# Side-chain swaps in a minibinder against an AP2 domain-containing protein

The target is an AP2 domain-containing protein, possibly just one domain of it, with this sequence: MHKTAAGEKRKALQKTARDLSRDARALQKAAKHLPAARQEAQRLHGEADAALAEAEALKLQARVEDLTVWRMEKVKRTRKGTRTYSYWMACWREGDRTRNVHLGSTGKMDAEGARRKAREMKAEALGS

The starting design is a 94-residue minibinder: GMSPEEFAEYVKDYRIDLLDELLEFEPTEAVRRARKAFLKEAKRILRMAREEGASIKELADAYIEVTKELKKGQSKLVKMIAQLLIDYLRELAA

Computed backbone of the complex, before any changes:
Amino acid sequence: MHKTAAGEKRKALQKTARDLSRDARALQKAAKHLPAARQEAQRLHGEADAALAEAEALKLQARVEDLTVWRMEKVKRTRKGTRTYSYWMACWREGDRTRNVHLGSTGKMDAEGARRKAREMKAEALGS
Amino acid sequence: GMSPEEFAEYVKDYRIDLLDELLEFEPTEAVRRARKAFLKEAKRILRMAREEGASIKELADAYIEVTKELKKGQSKLVKMIAQLLIDYLRELAA
Repeated sequence: MHKTAAGEKRKALQKTARDLSRDARALQKAAKHLPAARQEAQRLHGEADAALAEAEALKLQARVEDLTVWRMEKVKRTRKGTRTYSYWMACWREGDRTRNVHLGSTGKMDAEGARRKAREMKAEALGS
Repeated sequence: GMSPEEFAEYVKDYRIDLLDELLEFEPTEAVRRARKAFLKEAKRILRMAREEGASIKELADAYIEVTKELKKGQSKLVKMIAQLLIDYLRELAA
């Protein structure tokens, strides 16, 4: 993973989770003498889990966003002349192969809409 | 109910047990110095109970102030445990 803002935030969240888990374990041992420490340990474990979930979401977000969107033009001859149609296309890597998808007409969505749809399709493909 | 002297002895012994457990997890010079300083302060607090007629609330307050002082310079974990102990002492004296 490259040093990016998301990568640095993910690394920081992982460190936070490790530190919280260490403190939670110490508090569980202290609970023998201070029963209230058990509840605090549970709270810190919950915070550690939340930090790890956020870190995992950042990893998934970066994977989903790693795709290319482009506009493809198709020229079609008709009896009344030449018509040009434009479509949004996307591609991304799945292992050692490239997945290609058709997103729809440029008349129905702009580039940002196309990119959003591509991210949704990739996320669904990775979740299956 | 405990007499004031019984309370002061109970808190002393209880806190030493807690500090010994902490030293197994965090064996630092800062914690060792805090344990030694606490024993010195505990002698003073026991004199308050035995010789000065201090109430349970006054003894709890004294232990709370010692805890606030001795947590200075300690790790986040030790400060967290110190705060839980302060809260416990307030409940015990209520």

The site is a mostly helical stretch of the target, from R22 to L44. Target A26, L27, A30 and L34 offer a nonpolar surface, accompanied by H33 and charged residues such as R22, K29, K32 and E40.

The starting binder meets it with two helices. On helix 1, binder Y14, D17 and L18 gather around target H33, binder E21 pairs with target K32, and binder F25 rests on target R22 and A26. On helix 4, binder L77, M80, I81, L84 and Y88 cover a surface that includes target L27, L34, E40 and L44.

All structures and outcomes here are computed, not measured.

## Design 1: D to N at position 17, M to A at position 80

With these two swaps, predicted binding to the target drops. In the starting design, binder D17 lies against target H33, and binder M80 reaches target E40 and L44. Asparagine removes a charge and alanine removes most of a long side chain. Either could matter, but the variant has no reliable pose to examine.

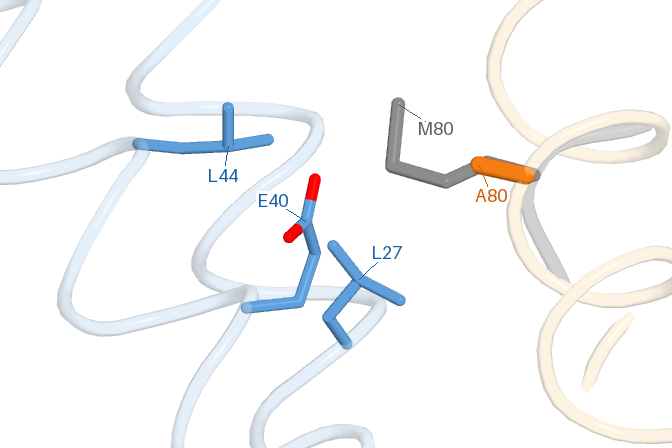
M to A at position 80 near target L27, E40 and L44, with the old side chain gray, the new one orange and target residues blue. Throughout, dashed lines are the polar contacts of just the one model drawn; the text counts only contacts that most of the models share.

## Design 2: M to F at position 80, I to F at position 81

The modeled complex suggests that this pair greatly loosens binding compared with the starting design. Binder I81 normally sits on target L27, next to the flexible binder M80. Two rigid rings side by side may be hard to accommodate, though the binder's placement is too uncertain to show a clash.

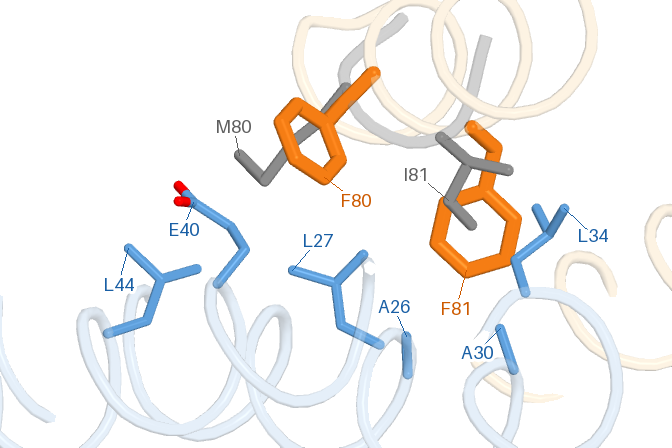
M to F at position 80 and I to F at position 81, with target A26, L27, A30, L34, E40 and L44.

## Design 3: E to Q at position 21

The predicted outcome of this swap is essentially no change in affinity. Binder E21 forms a salt bridge with target K32 and leans on target K29 and H33. The neutral glutamine keeps no steady contact, and the binder adopts a different pose. The contacts do not explain the tie, and the swap is not kept.

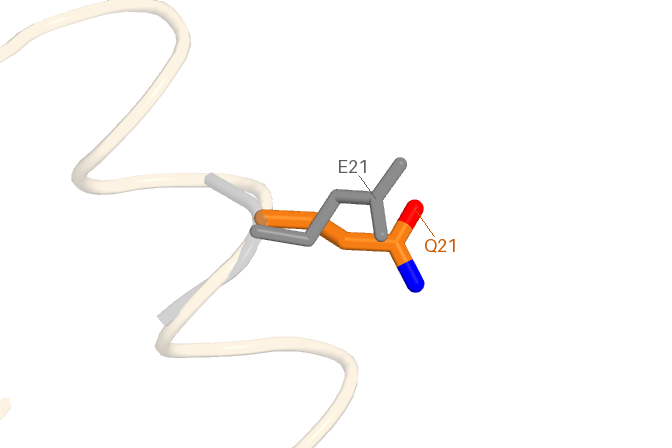
E to Q at position 21, with the old binder laid onto the new pose and no target residue close enough to draw.

## Design 4: E to Q at position 26, L to W at position 85

This variant's predicted interaction loses strength against the best design so far. Binder E26, in a loop, only grazes target R22, and binder L85 only grazes target L34. No dependable pose emerges afterward. The lost negative charge and the bulk of tryptophan are both possible causes.

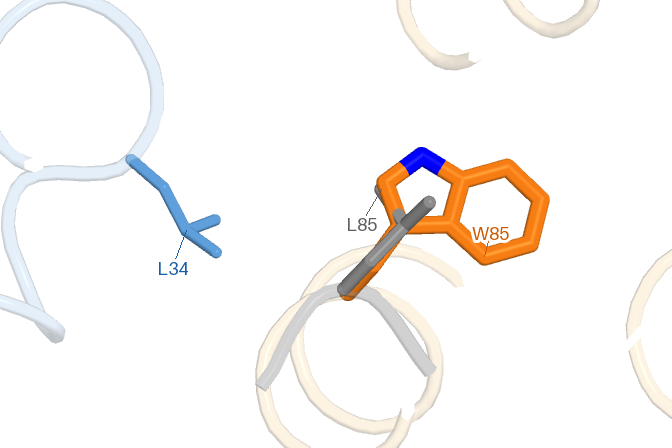
L to W at position 85, beside target L34.

## Design 5: F to V at position 25

Relative to the best design so far, this swap makes the modeled interaction weaker. The ring of binder F25 lies on target R22 and A26, while the valine variant cannot be placed with confidence. Valine is also nonpolar, but it is shorter and less comfortable in a helix, so this position probably needs more than hydrophobicity alone.

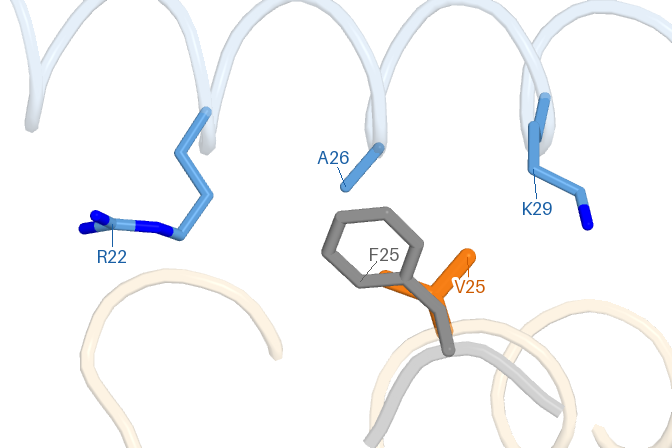
F to V at position 25, with target R22, A26 and K29.

## Design 6: E to K at position 26

In silico, this variant's affinity declines, and its pose is uncertain. Binder E26 makes only glancing contact with target R22, but charges act at a distance. Lysine may turn an attraction into a repulsion. A useful negative charge here would also fit design 4, where it is neutralized.

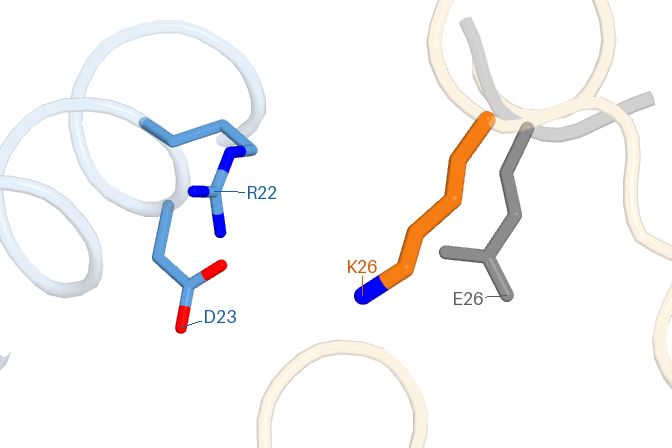
E to K at position 26, with target R22 and D23.

## Design 7: M to Y at position 80

With this swap, predicted binding holds about steady. Binder M80 touches target E40 and L44, whereas tyrosine finds no lasting partner and the binder sits differently. The tie therefore does not show that a ring fits where methionine sits. Methionine stays.

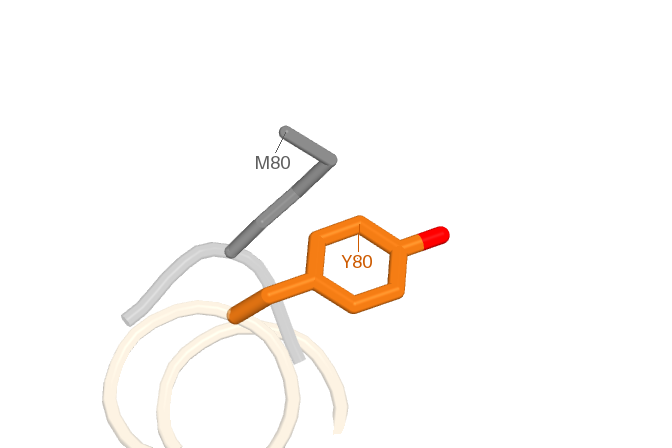
M to Y at position 80, with the old binder laid onto the new pose and no target residue near enough to draw.

## Design 8: E to W at position 21, M to W at position 80

The model suggests that these swaps loosen binding sharply. They replace the binder's partner for target K32 and its contact with target L44, putting the largest side chain on both interface helices at once. Crowding is plausible, but no trustworthy pose confirms it, and neither swap can be blamed alone.

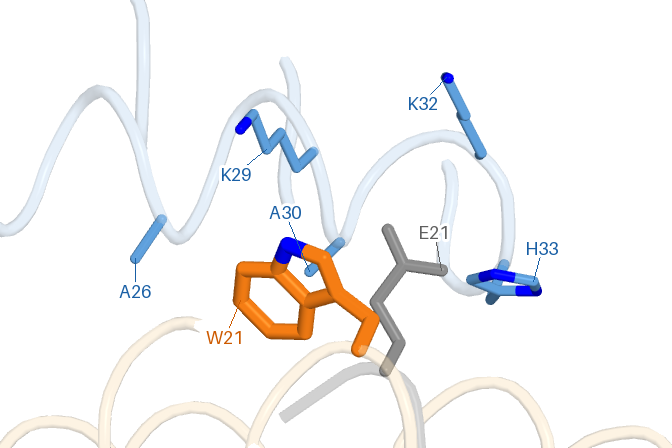
E to W at position 21, with target A26, K29, A30, K32 and H33.

## Design 9: L to F at position 18, F to N at position 25

For this pair, the prediction is a loss of affinity. Binder L18 originally nestles against target H33 and L34, and binder F25 covers target R22 and A26. The new contacts are unresolved. Losing the ring at position 25 echoes design 5, although the added bulk at position 18 may contribute. The starting design remains the best design so far.

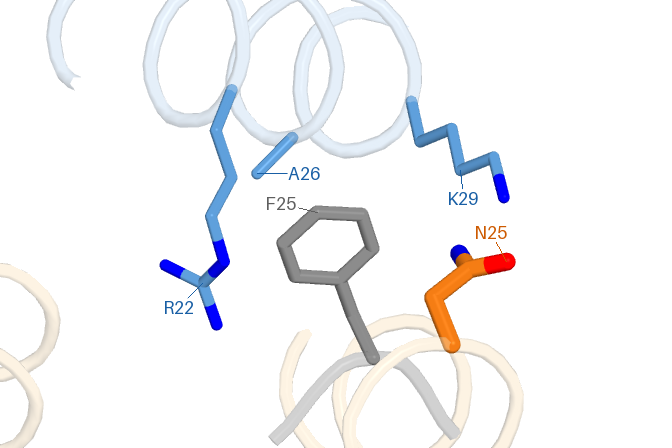
F to N at position 25, with the variant laid onto the earlier pose beside target R22, A26 and K29.

## Design 10: E to I at position 21, R to K at position 35

This variant's modeled interaction gains a great deal of strength. Binder I21 gives up glutamate's salt bridge to target K32 and settles on target A26, K29 and A30. Binder E24 also comes to rest against target K29. Binder position 35, on helix 2, has no stable target contact before or after.

Small alanines leave room on a helix for a nonpolar partner, and lysine's hydrocarbon stem extends that surface. This makes isoleucine the likelier contributor, but neither swap is tested alone. Both are carried forward.

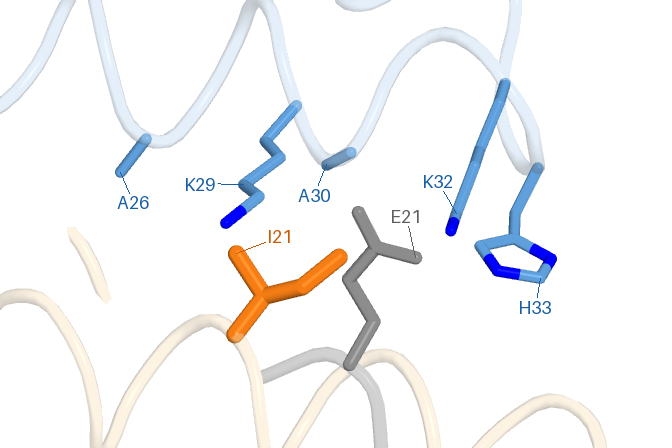
E to I at position 21, with target A26, K29, A30, K32 and H33.

## Design 11: I to Y at position 21

Relative to design 10, now the best design so far, this swap makes the predicted interaction far weaker. Tyrosine still touches target A26, K29 and A30, and even adds a hydrogen bond to the backbone of A26. However, the pose shifts: binder L18 leaves target A30 and H33, and binder E24 leaves target K29. The larger ring seems to fit at its neighbors' expense.

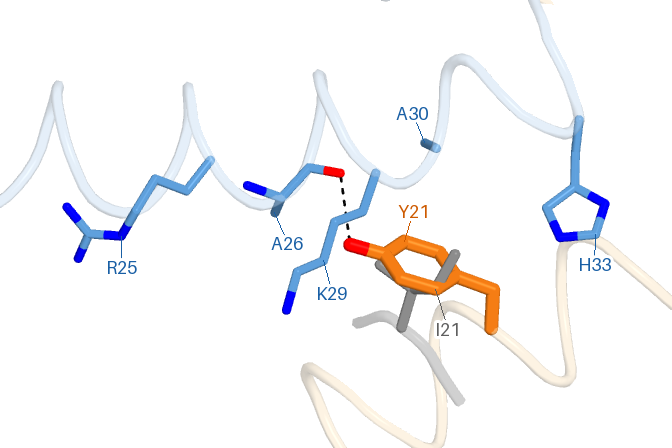
I to Y at position 21, with target R25, A26, K29, A30 and H33.

## Design 12: F to Q at position 25

In silico, affinity falls far below that of the best design so far. There, binder F25 spans target R22, R25, A26 and K29. Glutamine retains only target R22 and A26, and binder E24 loses target K29. A broad ring probably covers the hydrocarbon stems of arginine and lysine better than a slender polar chain can.

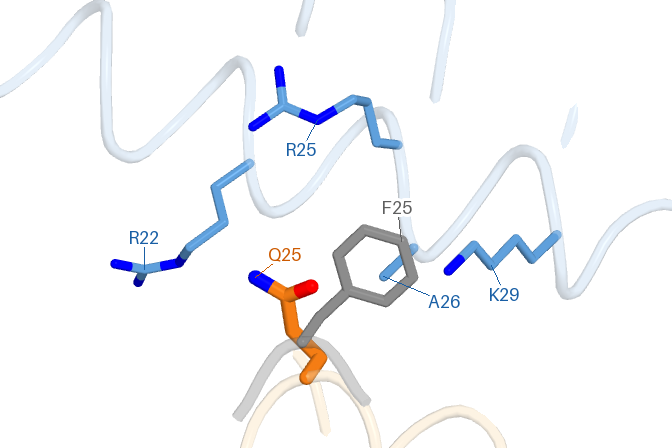
F to Q at position 25, with target R22, R25, A26 and K29.

## Design 13: I to S at position 21, F to E at position 25

With these swaps, predicted binding drops steeply. Binder S21 scarcely reaches target K29 and abandons the alanines that isoleucine covers. Binder E25 forms salt bridges with target R25 and K29 and a backbone hydrogen bond with target R22, while still touching target A26 and K29. Elsewhere, binder L18 loses target H33 and binder E24 loses target K29. The new charge pairs apparently cannot repay the combined loss of nonpolar packing.

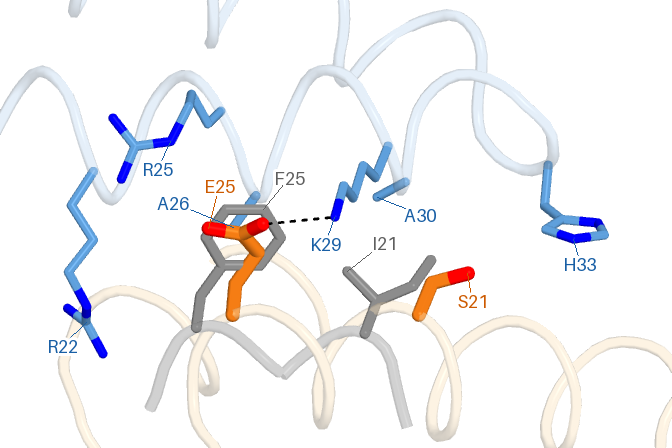
I to S at position 21 and F to E at position 25, with target R22, R25, A26, K29, A30 and H33.

## Design 14: Y to I at position 14

The modeled complex suggests that this swap tightens binding. Binder Y14 touches target H33 and L34 and hydrogen-bonds to the H33 backbone, while isoleucine keeps only the packing against H33. Binder L18 also loses target H33.

The gains lie elsewhere. Binder D17 adds a salt bridge to target K32 and a hydrogen bond to target H33, and binder L84 picks up target E40. The smaller side chain may let the helices settle more favorably. The swap is carried forward along with binder I21 and K35.

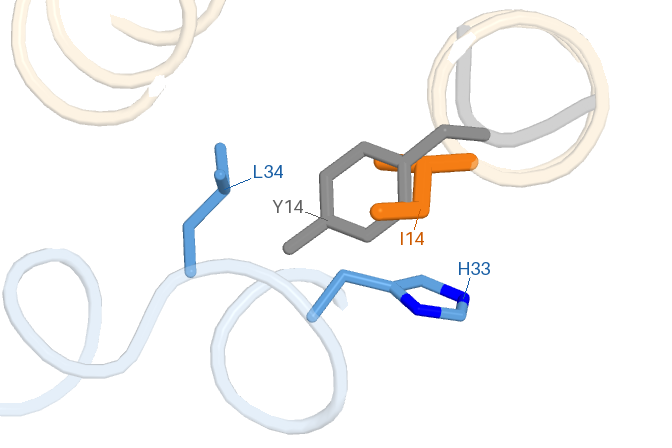
Y to I at position 14, with target H33 and L34.

## Design 15: M to V at position 80

The predicted outcome is about the same affinity as design 14, the best design so far. There, binder M80 contacts target L27 and L44. Valine reaches only L27, and binder L84 slips off target E40. The lost contacts seem to matter little, but the swap offers no advantage and is not kept.

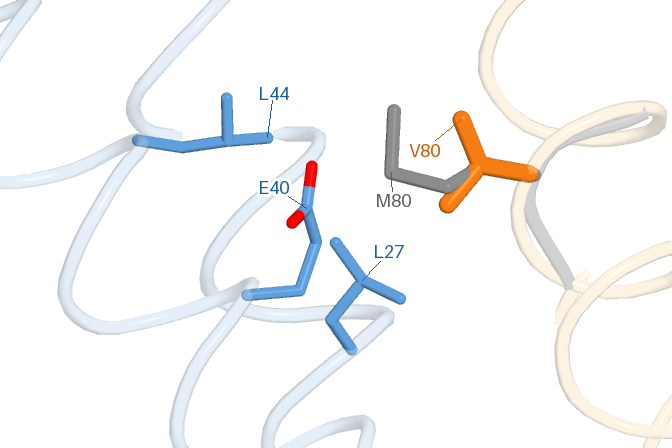
M to V at position 80, with target L27, E40 and L44.

## Design 16: K to Y at position 35, D to E at position 61

This variant's computed interaction roughly keeps the strength of the best design so far. The two positions, on binder helices 2 and 3, make no consistent target contact in either version. Binder D17 loses its salt bridge to target K32, and binder E24 its packing against target K29, with no evident cost. Neither swap is kept.

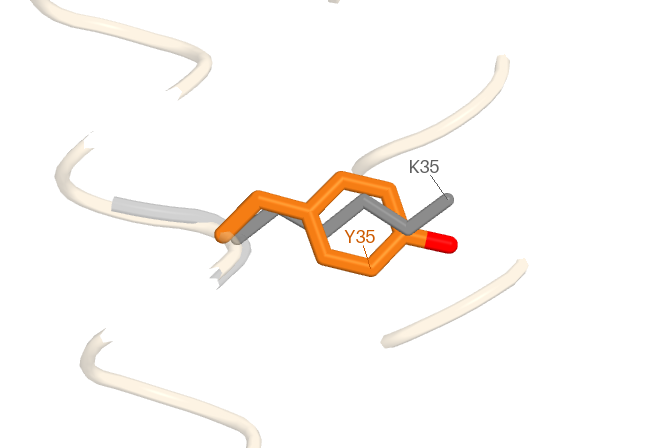
K to Y at position 35, with no target residue close enough to draw.

## Design 17: F to N at position 25, Y to R at position 88

Relative to the best design so far, this pair makes the predicted interaction far weaker. Beforehand, binder F25 covers target R25, A26 and K29, and binder Y88 lies on target L34. Neither replacement holds a contact, and the binder takes a different pose. Removing a ring from each helix plausibly undermines the packing, though their separate shares are unknown.

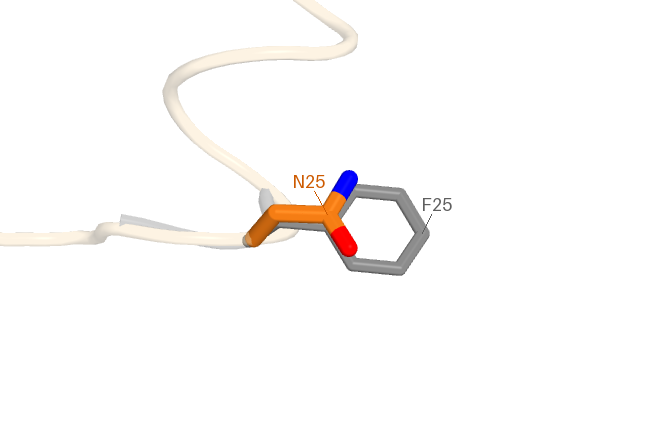
F to N at position 25, with the old binder laid onto the new pose and no target residue near enough to draw.

## The final design

Design 14 is the best overall, with a confidently predicted interface and far better modeled binding than the start. It carries Y to I at position 14, E to I at position 21 and R to K at position 35.

Its sequence is: GMSPEEFAEYVKDIRIDLLDILLEFEPTEAVRRAKKAFLKEAKRILRMAREEGASIKELADAYIEVTKELKKGQSKLVKMIAQLLIDYLRELAA

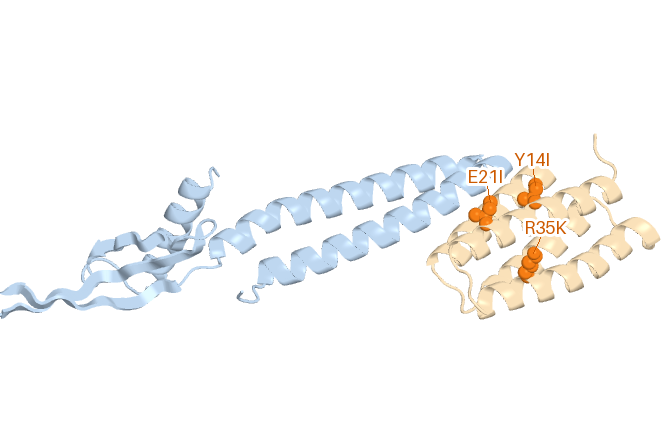
The whole final complex, with the target pale blue, the binder pale orange and side chains that differ from the start as orange spheres.

## What this target wants from a binder

The predictions favor well-fitted nonpolar side chains on binder helix 1, despite the site's many charges. They prefer phenylalanine at position 25, across target R25, A26 and K29, and every design that replaces it fares worse. At position 21 they favor a compact hydrophobe, isoleucine, against target A26 and K29. At position 14 they prefer isoleucine to tyrosine beside target H33. Binder L18 completes this face over target A30 and L34.

Acidic residues border that packing, with binder D17 pairing with target K32 and binder E24 with target K29, although the D17 salt bridge appears dispensable. On helix 4, binder L77, I81, L84, L85 and Y88 supply largely nonpolar contacts, but none is tested alone. Binder position 80 accepts methionine or valine against target L27.

The predictions disfavor small or polar replacements at binder position 25, tyrosine at 21, lysine at 26, and paired aromatic swaps at 80 and 81 or at 21 and 80. They also argue against adding a hydrogen bond or salt bridge at the price of the nonpolar packing around target A26 and A30.